Nanobody variants against a clostridial CarD-like protein

The target was the CarD-like/TRCF RNAP-interacting domain-containing protein from an unclassified Clostridium.

Target sequence, possibly a single domain: MNIVNENVNHSVFGTGTIIELKDNKISVQFQESFGTKVFLYPDAFESFLKVSNPIVEQEILQELKVKQQREEVLKEKQRKEQELREKMEKLNPPKKKRVKRT

Starting nanobody, numbered sequentially along the chain: QGQLVESGGGLVQPGGSLRLSCADAGDGFDFSALAWYRQAPGKERELVARIGNTGRTRYADFVKGRFTISRDNAKSTLYLQMNSLKPEDTAMYYCAREGYDPTTGKTYLYWGQGTRVTVSA

A model of the two together, with the target as the first chain:
Amino acid sequence: MNIVNENVNHSVFGTGTIIELKDNKISVQFQESFGTKVFLYPDAFESFLKVSNPIVEQEILQELKVKQQREEVLKEKQRKEQELREKMEKLNPPKKKRVKRT
Amino acid sequence: QGQLVESGGGLVQPGGSLRLSCADAGDGFDFSALAWYRQAPGKERELVARIGNTGRTRYADFVKGRFTISRDNAKSTLYLQMNSLKPEDTAMYYCAREGYDPTTGKTYLYWGQGTRVTVSA
């Protein structure tokens, strides 16, 4: 989705325009002396930023939902891998060094 | 910057319900993500639930569908409906609001004073 030139509102900086989306970051040009600021995309739209266009807003919400779903899948995969590792350690514990007897 | 004031805590039996409220006197409530955290004695403060400025919610795993976070932007108030309460839910519950520091460009959390929830027979 191309969001360049969309209008946004920031809780501190007021009204701005998106001038670039690159590498999970957006650049926003604000009015007055605030200038250009960089925010994480799409994360900033959960706090501090709102986009004016409701169609674009719905697309950003969908991106946030997909990102959250991917993060939850990764967490579950990591949890299952840790559980398997722990189970395998119980079944085949590492051998301890021992002092041998003659 | 606002002042967050929690209310609605108290003593309740296991299986009971409580509704926590957090009123915010500050500007920009509707732009901010909000959260409930809790801290039991001797433990670190931990996230309970978070709600974004869009209304999207996230919950800690221990909530397991028992709590519901919500916000009323017209009243500048955050809520936590807690059902099926357990003794392990006993803690001080804190409202938190994300703030933005324009000097550093970073977010931070600021907190209310907390409201105590005690779940015991």

Every structure and outcome here came from computation, and none was measured in an assay.

The first candidate, F31R/R56G, underperformed the starting sequence in silico. In the binder's CDR1, Phe31 had rested against target Asn9, His10, Ser11, Phe48 and Lys50, while Arg56 in CDR2 had formed a salt bridge with target Glu46. The variant could not be placed reliably on the target, so neither mutation could be singled out.

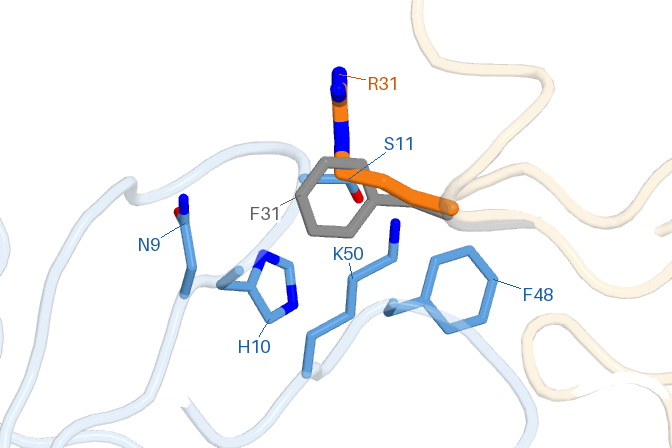
F31R is laid onto the earlier design's pose, with the old side chain gray, the new one orange, and target Asn9, His10, Ser11, Phe48 and Lys50 blue. Here and below, any dashes link polar atoms that lie close in one sampled model; some don't hold up in repeat predictions, and the text doesn't count them.

With T54I in CDR2, the modelled interface improved. Binder Thr54 had reached only target Leu61, whereas isoleucine lay along Glu57, Ile60, Leu61 and Leu64. The larger aliphatic side chain probably suited this mostly hydrophobic helix face, outweighing a lost contact between binder Tyr100 and target Phe39. This candidate became the parent sequence.

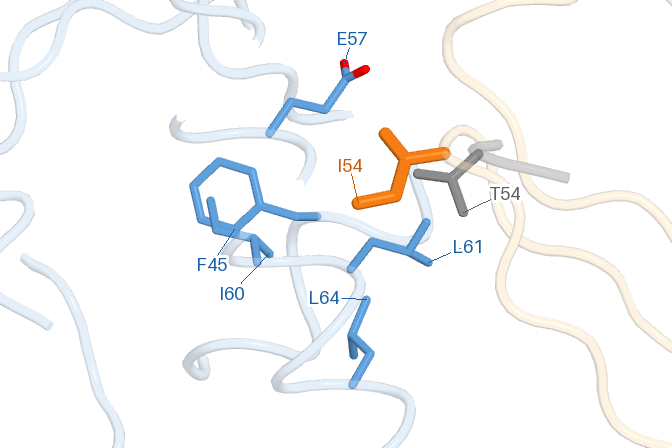
T54I is shown with target Phe45, Glu57, Ile60, Leu61 and Leu64.

The predicted effect of S32V/R56N was positive, and both mutations were kept. In CDR1, Val32 settled against target Phe48, which serine had only grazed. Binder Asn56 replaced the arginine's salt bridge to target Glu46 with hydrogen bonds to Glu46 and Gln68, and binder Arg58 took up the charge pairing. Either the nonpolar contact or the rearranged polar network could have supplied the gain.

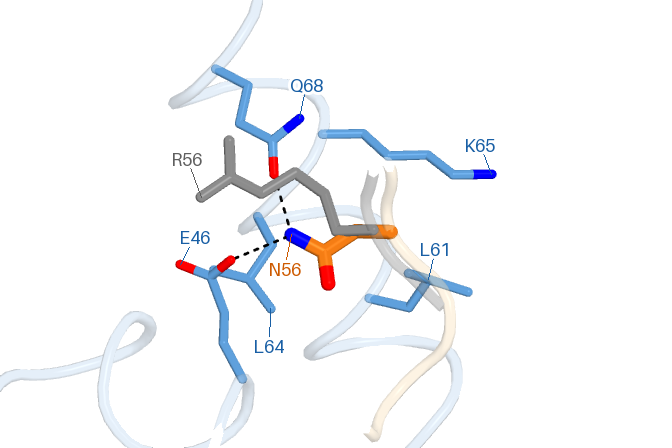
R56N appears beside target Glu46, Leu64, Lys65 and Gln68.

I54Y/N56Y made the modelled interaction much weaker than in the parent sequence. Binder Tyr54 gave up target Ile60 and reached Phe45, Lys50 and the backbone of Val51. Binder Tyr56 lay along target Leu64, Lys65 and Gln68 but no longer engaged Glu46. Despite their new contacts, the rings may have been too bulky for this part of CDR2.

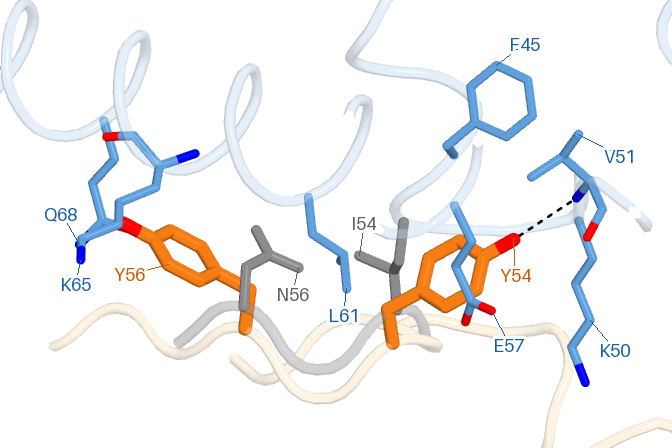
I54Y/N56Y is drawn with target Phe45, Lys50, Val51, Glu57, Leu61, Lys65 and Gln68.

A33L/N53K underperformed by a wide margin in silico. In the parent sequence, the backbone of binder Ala33 hydrogen-bonded to target Ser47, and binder Asn53 bonded to the target backbone at Glu46 and Leu49. No dependable binding geometry emerged for the variant, possibly because longer side chains did not fit where the chains ran so close.

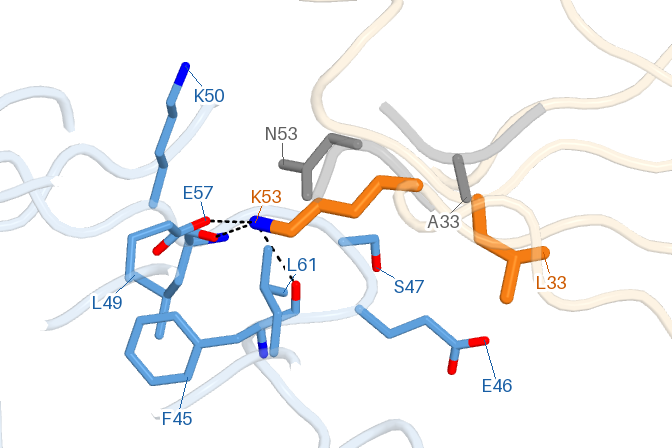
A33L/N53K is shown near target Phe45, Glu46, Ser47, Leu49 and Lys50.

Under N56Y/T107R, the modelled interface deteriorated sharply. Binder Tyr56 spread over the target helix from Leu61 to Gln68 and touched Glu46 without hydrogen-bonding to it. Binder Ile54 lost target Ile60, and binder Thr57 lost its backbone bond to target Gln68. In CDR3, Arg107 met target Phe48 as threonine had. Suspicion therefore fell on Tyr56, although it was not tested alone.

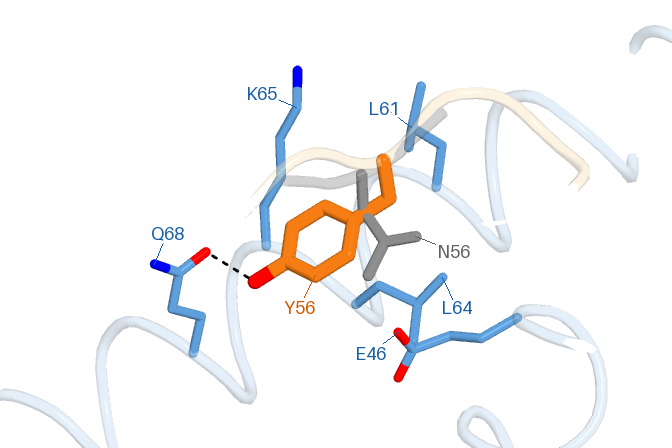
N56Y appears with target Glu46, Leu61, Leu64, Lys65 and Gln68.

D30S/G99N was predicted to be about neutral, and the parent sequence stayed. In CDR1, Ser30 exchanged aspartate's salt bridge with target Lys50 for a hydrogen bond, while CDR3 position 99 only brushed target Phe48 as either residue. A neutral polar partner therefore seemed adequate for that lysine.

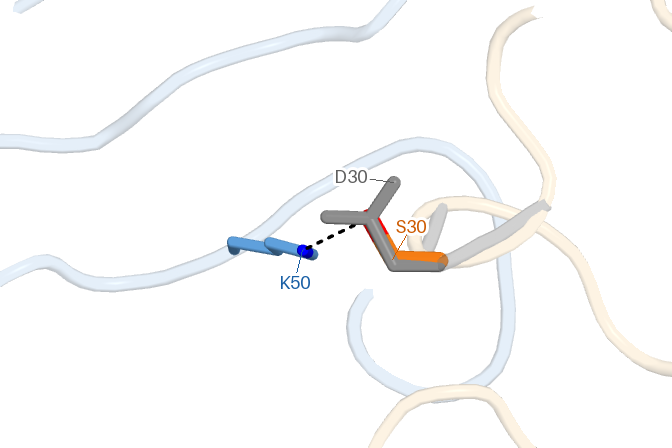
D30S is drawn beside target Lys50.

A33T/P102I was expected to hurt binding. Binder Thr33 kept the backbone bond to target Ser47 and added hydrogen bonds to Ser47 and the Glu46 backbone. In CDR3, Ile102 touched target Val12 as proline had. These contacts did not explain the decline, though losing proline's rigidity might have loosened the loop.

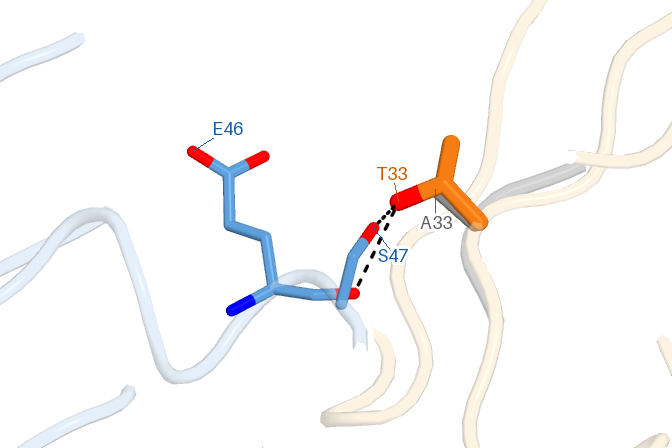
A33T is shown with target Glu46 and Ser47.

For F31I/P102D, the predicted effect was negative. Binder Ile31 retained most of phenylalanine's neighbors but fell short of target Asn9, and the adjacent binder Asp30 lost its hold on target Lys50. Binder Asp102 still met target Val12, putting a charge beside a nonpolar side chain. Either change could have been costly.

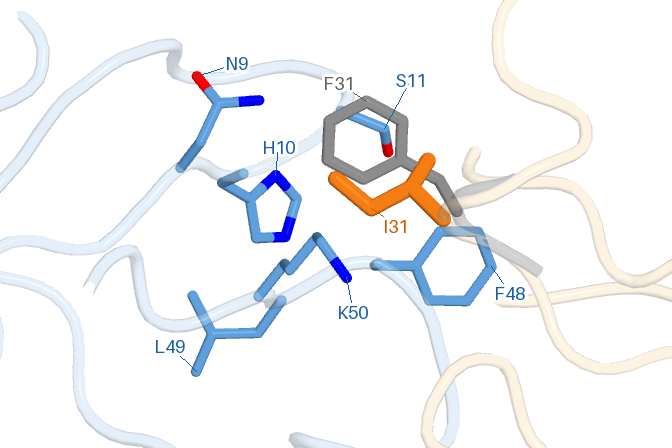
F31I appears among target Asn9, His10, Ser11, Phe48 and Lys50.

The modelled interaction got weaker with T57L/E98V. Binder position 57 bonded to target Gln68 through its backbone, which leucine preserved. In CDR3, Val98 stayed against target Phe48 but could not reproduce glutamate's hydrogen bond to Ser47, and binder Asn53 lost its bond to target Leu49. These polar losses plausibly outweighed a new contact between binder Ile54 and target Phe45.

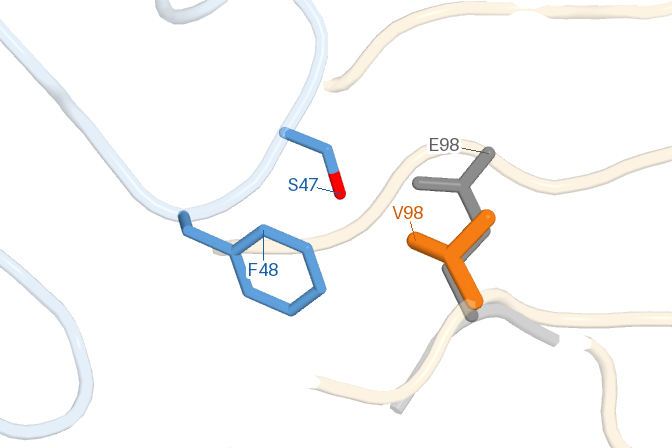
E98V is drawn with target Ser47 and Phe48.

F31I/R58N underperformed the parent sequence in silico. Binder Ile31 again missed target Asn9, and binder Asp30 again parted from target Lys50. In CDR2, Asn58 hydrogen-bonded to target Gln68 but had no charge to sustain the salt bridge with Glu46, so both loops may have contributed.

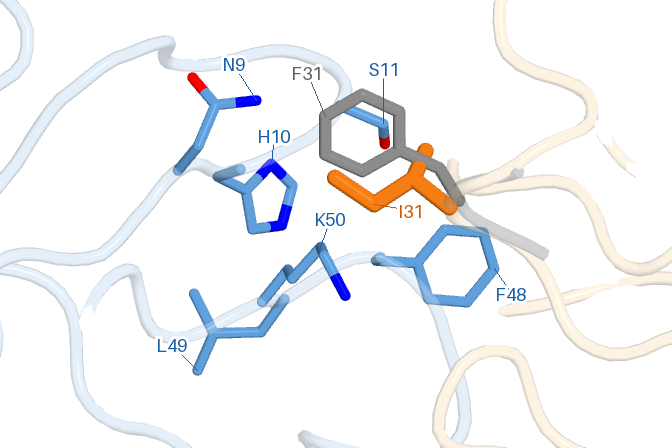
F31I is shown against target Asn9, His10, Ser11, Phe48, Leu49 and Lys50.

F31V/R58Y had a strongly negative predicted effect. Binder Val31 kept its backbone bond to target Phe48, but its packing shrank to Ser11, and binder Asp30 disengaged from target Lys50. Binder Tyr58 leaned on target Glu46 and Gln68 without a salt bridge. Valine probably filled the phenylalanine's site even less well than isoleucine, though the tyrosine could also have deepened the loss.

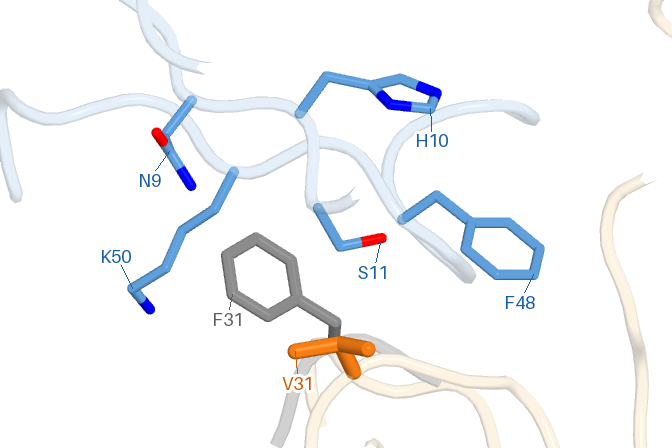
F31V appears with target Asn9, His10, Ser11, Phe48 and Lys50.

The modelled interface deteriorated with R58K/Y100V. Binder Lys58 kept the positive charge yet made no lasting target contact, suggesting that arginine's reach and forked end mattered. In CDR3, Val100 held on to target Val12 and Phe48 but lost His10 and Phe13, which the tyrosine ring had covered. Binder Pro102 also came away from target Val12.

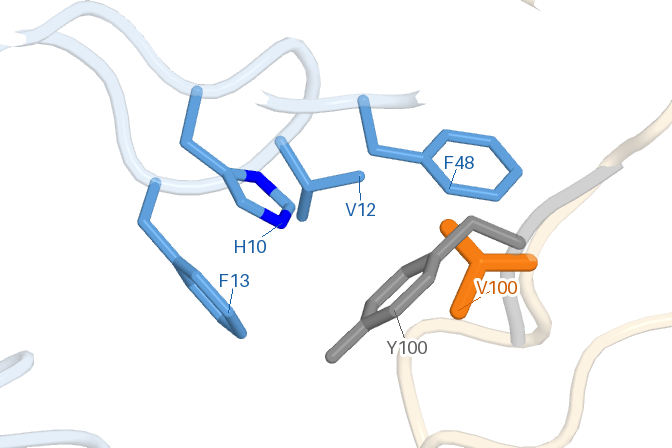
Y100V is drawn among target His10, Val12, Phe13 and Phe48.

F31Y/N53Y weakened the modelled interaction. Binder Tyr31, despite adding only a hydroxyl, lost target His10, and binder Asp30 let go of target Lys50. Binder Tyr53 kept the backbone pairing with target Glu46 but lay against Lys50, giving up asparagine's bond to the Leu49 backbone. The costs of the two mutations could not be separated.

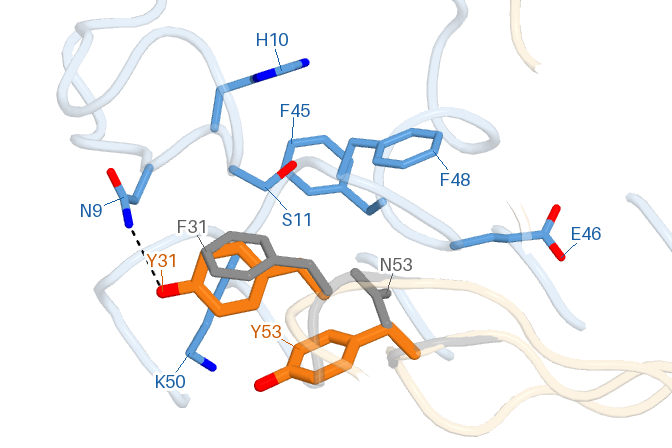
F31Y/N53Y is shown with target Asn9, His10, Ser11, Glu46, Phe48 and Lys50.

Y100F left the modelled interaction essentially unchanged and was not carried forward. Binder Phe100 covered target His10, Val12, Phe13 and Phe48 just as tyrosine had. As a single mutation, it suggested that the ring did the work on this largely nonpolar patch and that the hydroxyl was dispensable.

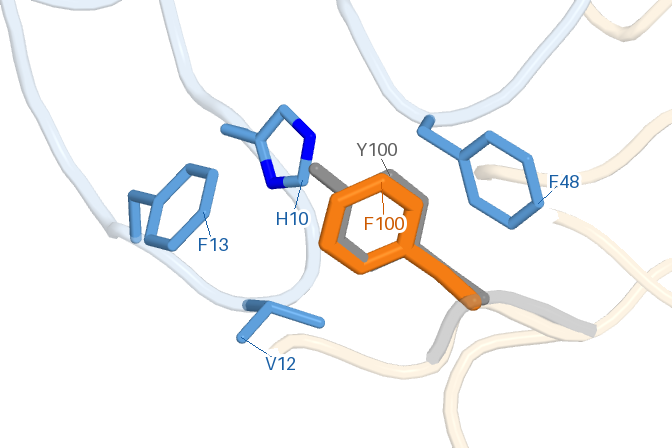
Y100F appears beside target His10, Val12, Phe13 and Phe48.

V32Y/G105E outperformed the parent sequence in silico and replaced it. Binder Tyr32 kept the contact with target Phe48 and extended to Ser11, with which it also formed a hydrogen bond. In CDR3, where Gly105 had lacked a stable partner, Glu105 made a salt bridge with Lys37 on a target strand. Either addition may have driven the gain, which came although binder Asp30 lost its backbone bond to target Lys50 and binder Glu98 no longer rested on target Phe48.

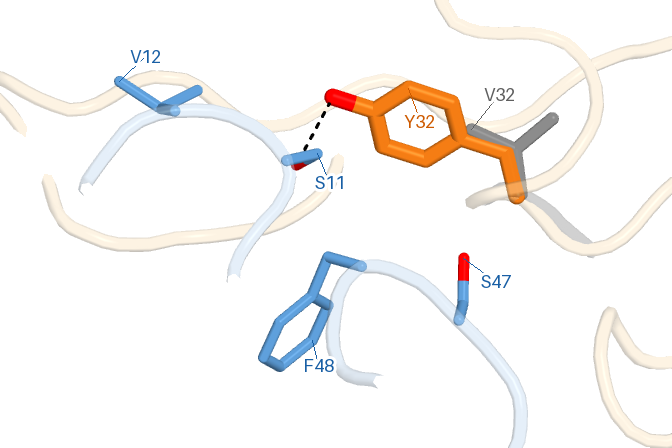
V32Y is drawn with target Ser11, Val12, Ser47 and Phe48.

N53K/E105P was expected to hurt binding severely relative to this new parent sequence. It removed both binder Asn53, which had bonded to the target backbone, and binder Glu105, the partner of target Lys37. As with the earlier candidate carrying N53K, the complex was too uncertain to yield contacts, which hinted that lysine fitted poorly there.

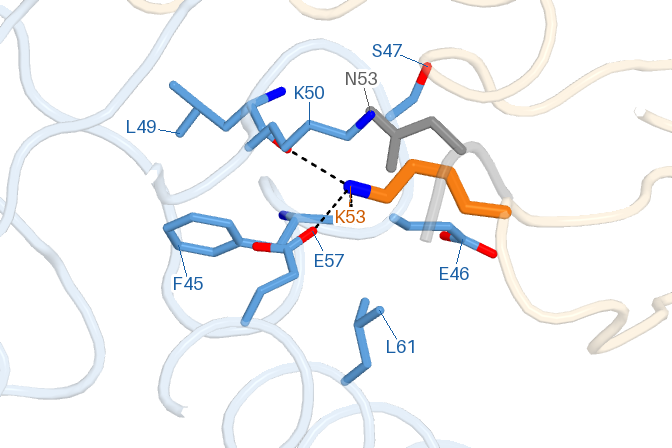
N53K is shown near target Phe45, Glu46, Ser47, Leu49 and Lys50.

With N53Y/E105Q, the modelled interaction became far weaker. Binder Tyr53 gained a hydrogen bond to target Glu57 but lost the one to Leu49, and the uncharged binder Gln105 scarcely reached target Lys37. In CDR1, Asp30 lost target Lys50 and Phe31 lost target His10. Both CDR1 losses had also appeared in the earlier candidate with N53Y, so the tyrosine may have disturbed the neighboring loop.

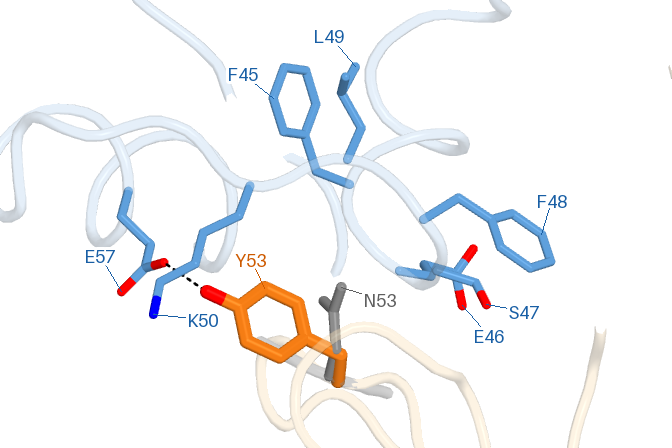
N53Y appears with target Glu46, Phe48, Leu49, Lys50 and Glu57.

The best design overall was the V32Y/G105E candidate, which carried S32Y/T54I/R56N/G105E relative to the start. It far outperformed the starting nanobody in silico, and its interface was predicted with confidence.

Its sequence: QGQLVESGGGLVQPGGSLRLSCADAGDGFDFYALAWYRQAPGKERELVARIGNIGNTRYADFVKGRFTISRDNAKSTLYLQMNSLKPEDTAMYYCAREGYDPTTEKTYLYWGQGTRVTVSA

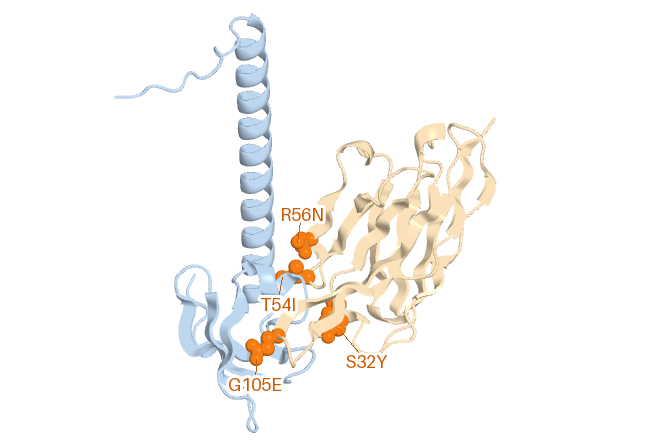
The whole final complex is shown with the target pale blue, the binder pale orange and the side chains that differ from the start as orange spheres.

Taken together, the predictions favored aromatic binder residues around target Phe48 and the stretch from Asn9 to Phe13: phenylalanine at 31, tyrosine at 32, and either at 100. On the target helix around Leu61, they favored isoleucine at binder position 54, the only gain traced to a single mutation.

Around target Glu46, Ser47 and Leu49, the preferred binder residues were small or polar: Ala33, Asn53, Asn56 and Glu98, with Arg58 and the unvaried Arg50 supplying salt bridges to target Glu46. Binder Glu105 complemented target Lys37, although its benefit was not separated from that of binder Tyr32, and either aspartate or serine appeared acceptable at binder position 30.

The predictions disfavored candidates that replaced binder Phe31, Asn53 or Arg58, enlarged Ala33, put tyrosine at 54 or 56, put valine at 98 or 100, or gave up Pro102 or Glu105. These cautions all came from paired mutations, so they were firmest where the pattern recurred with different partners, as at binder positions 31, 53, 56 and 58.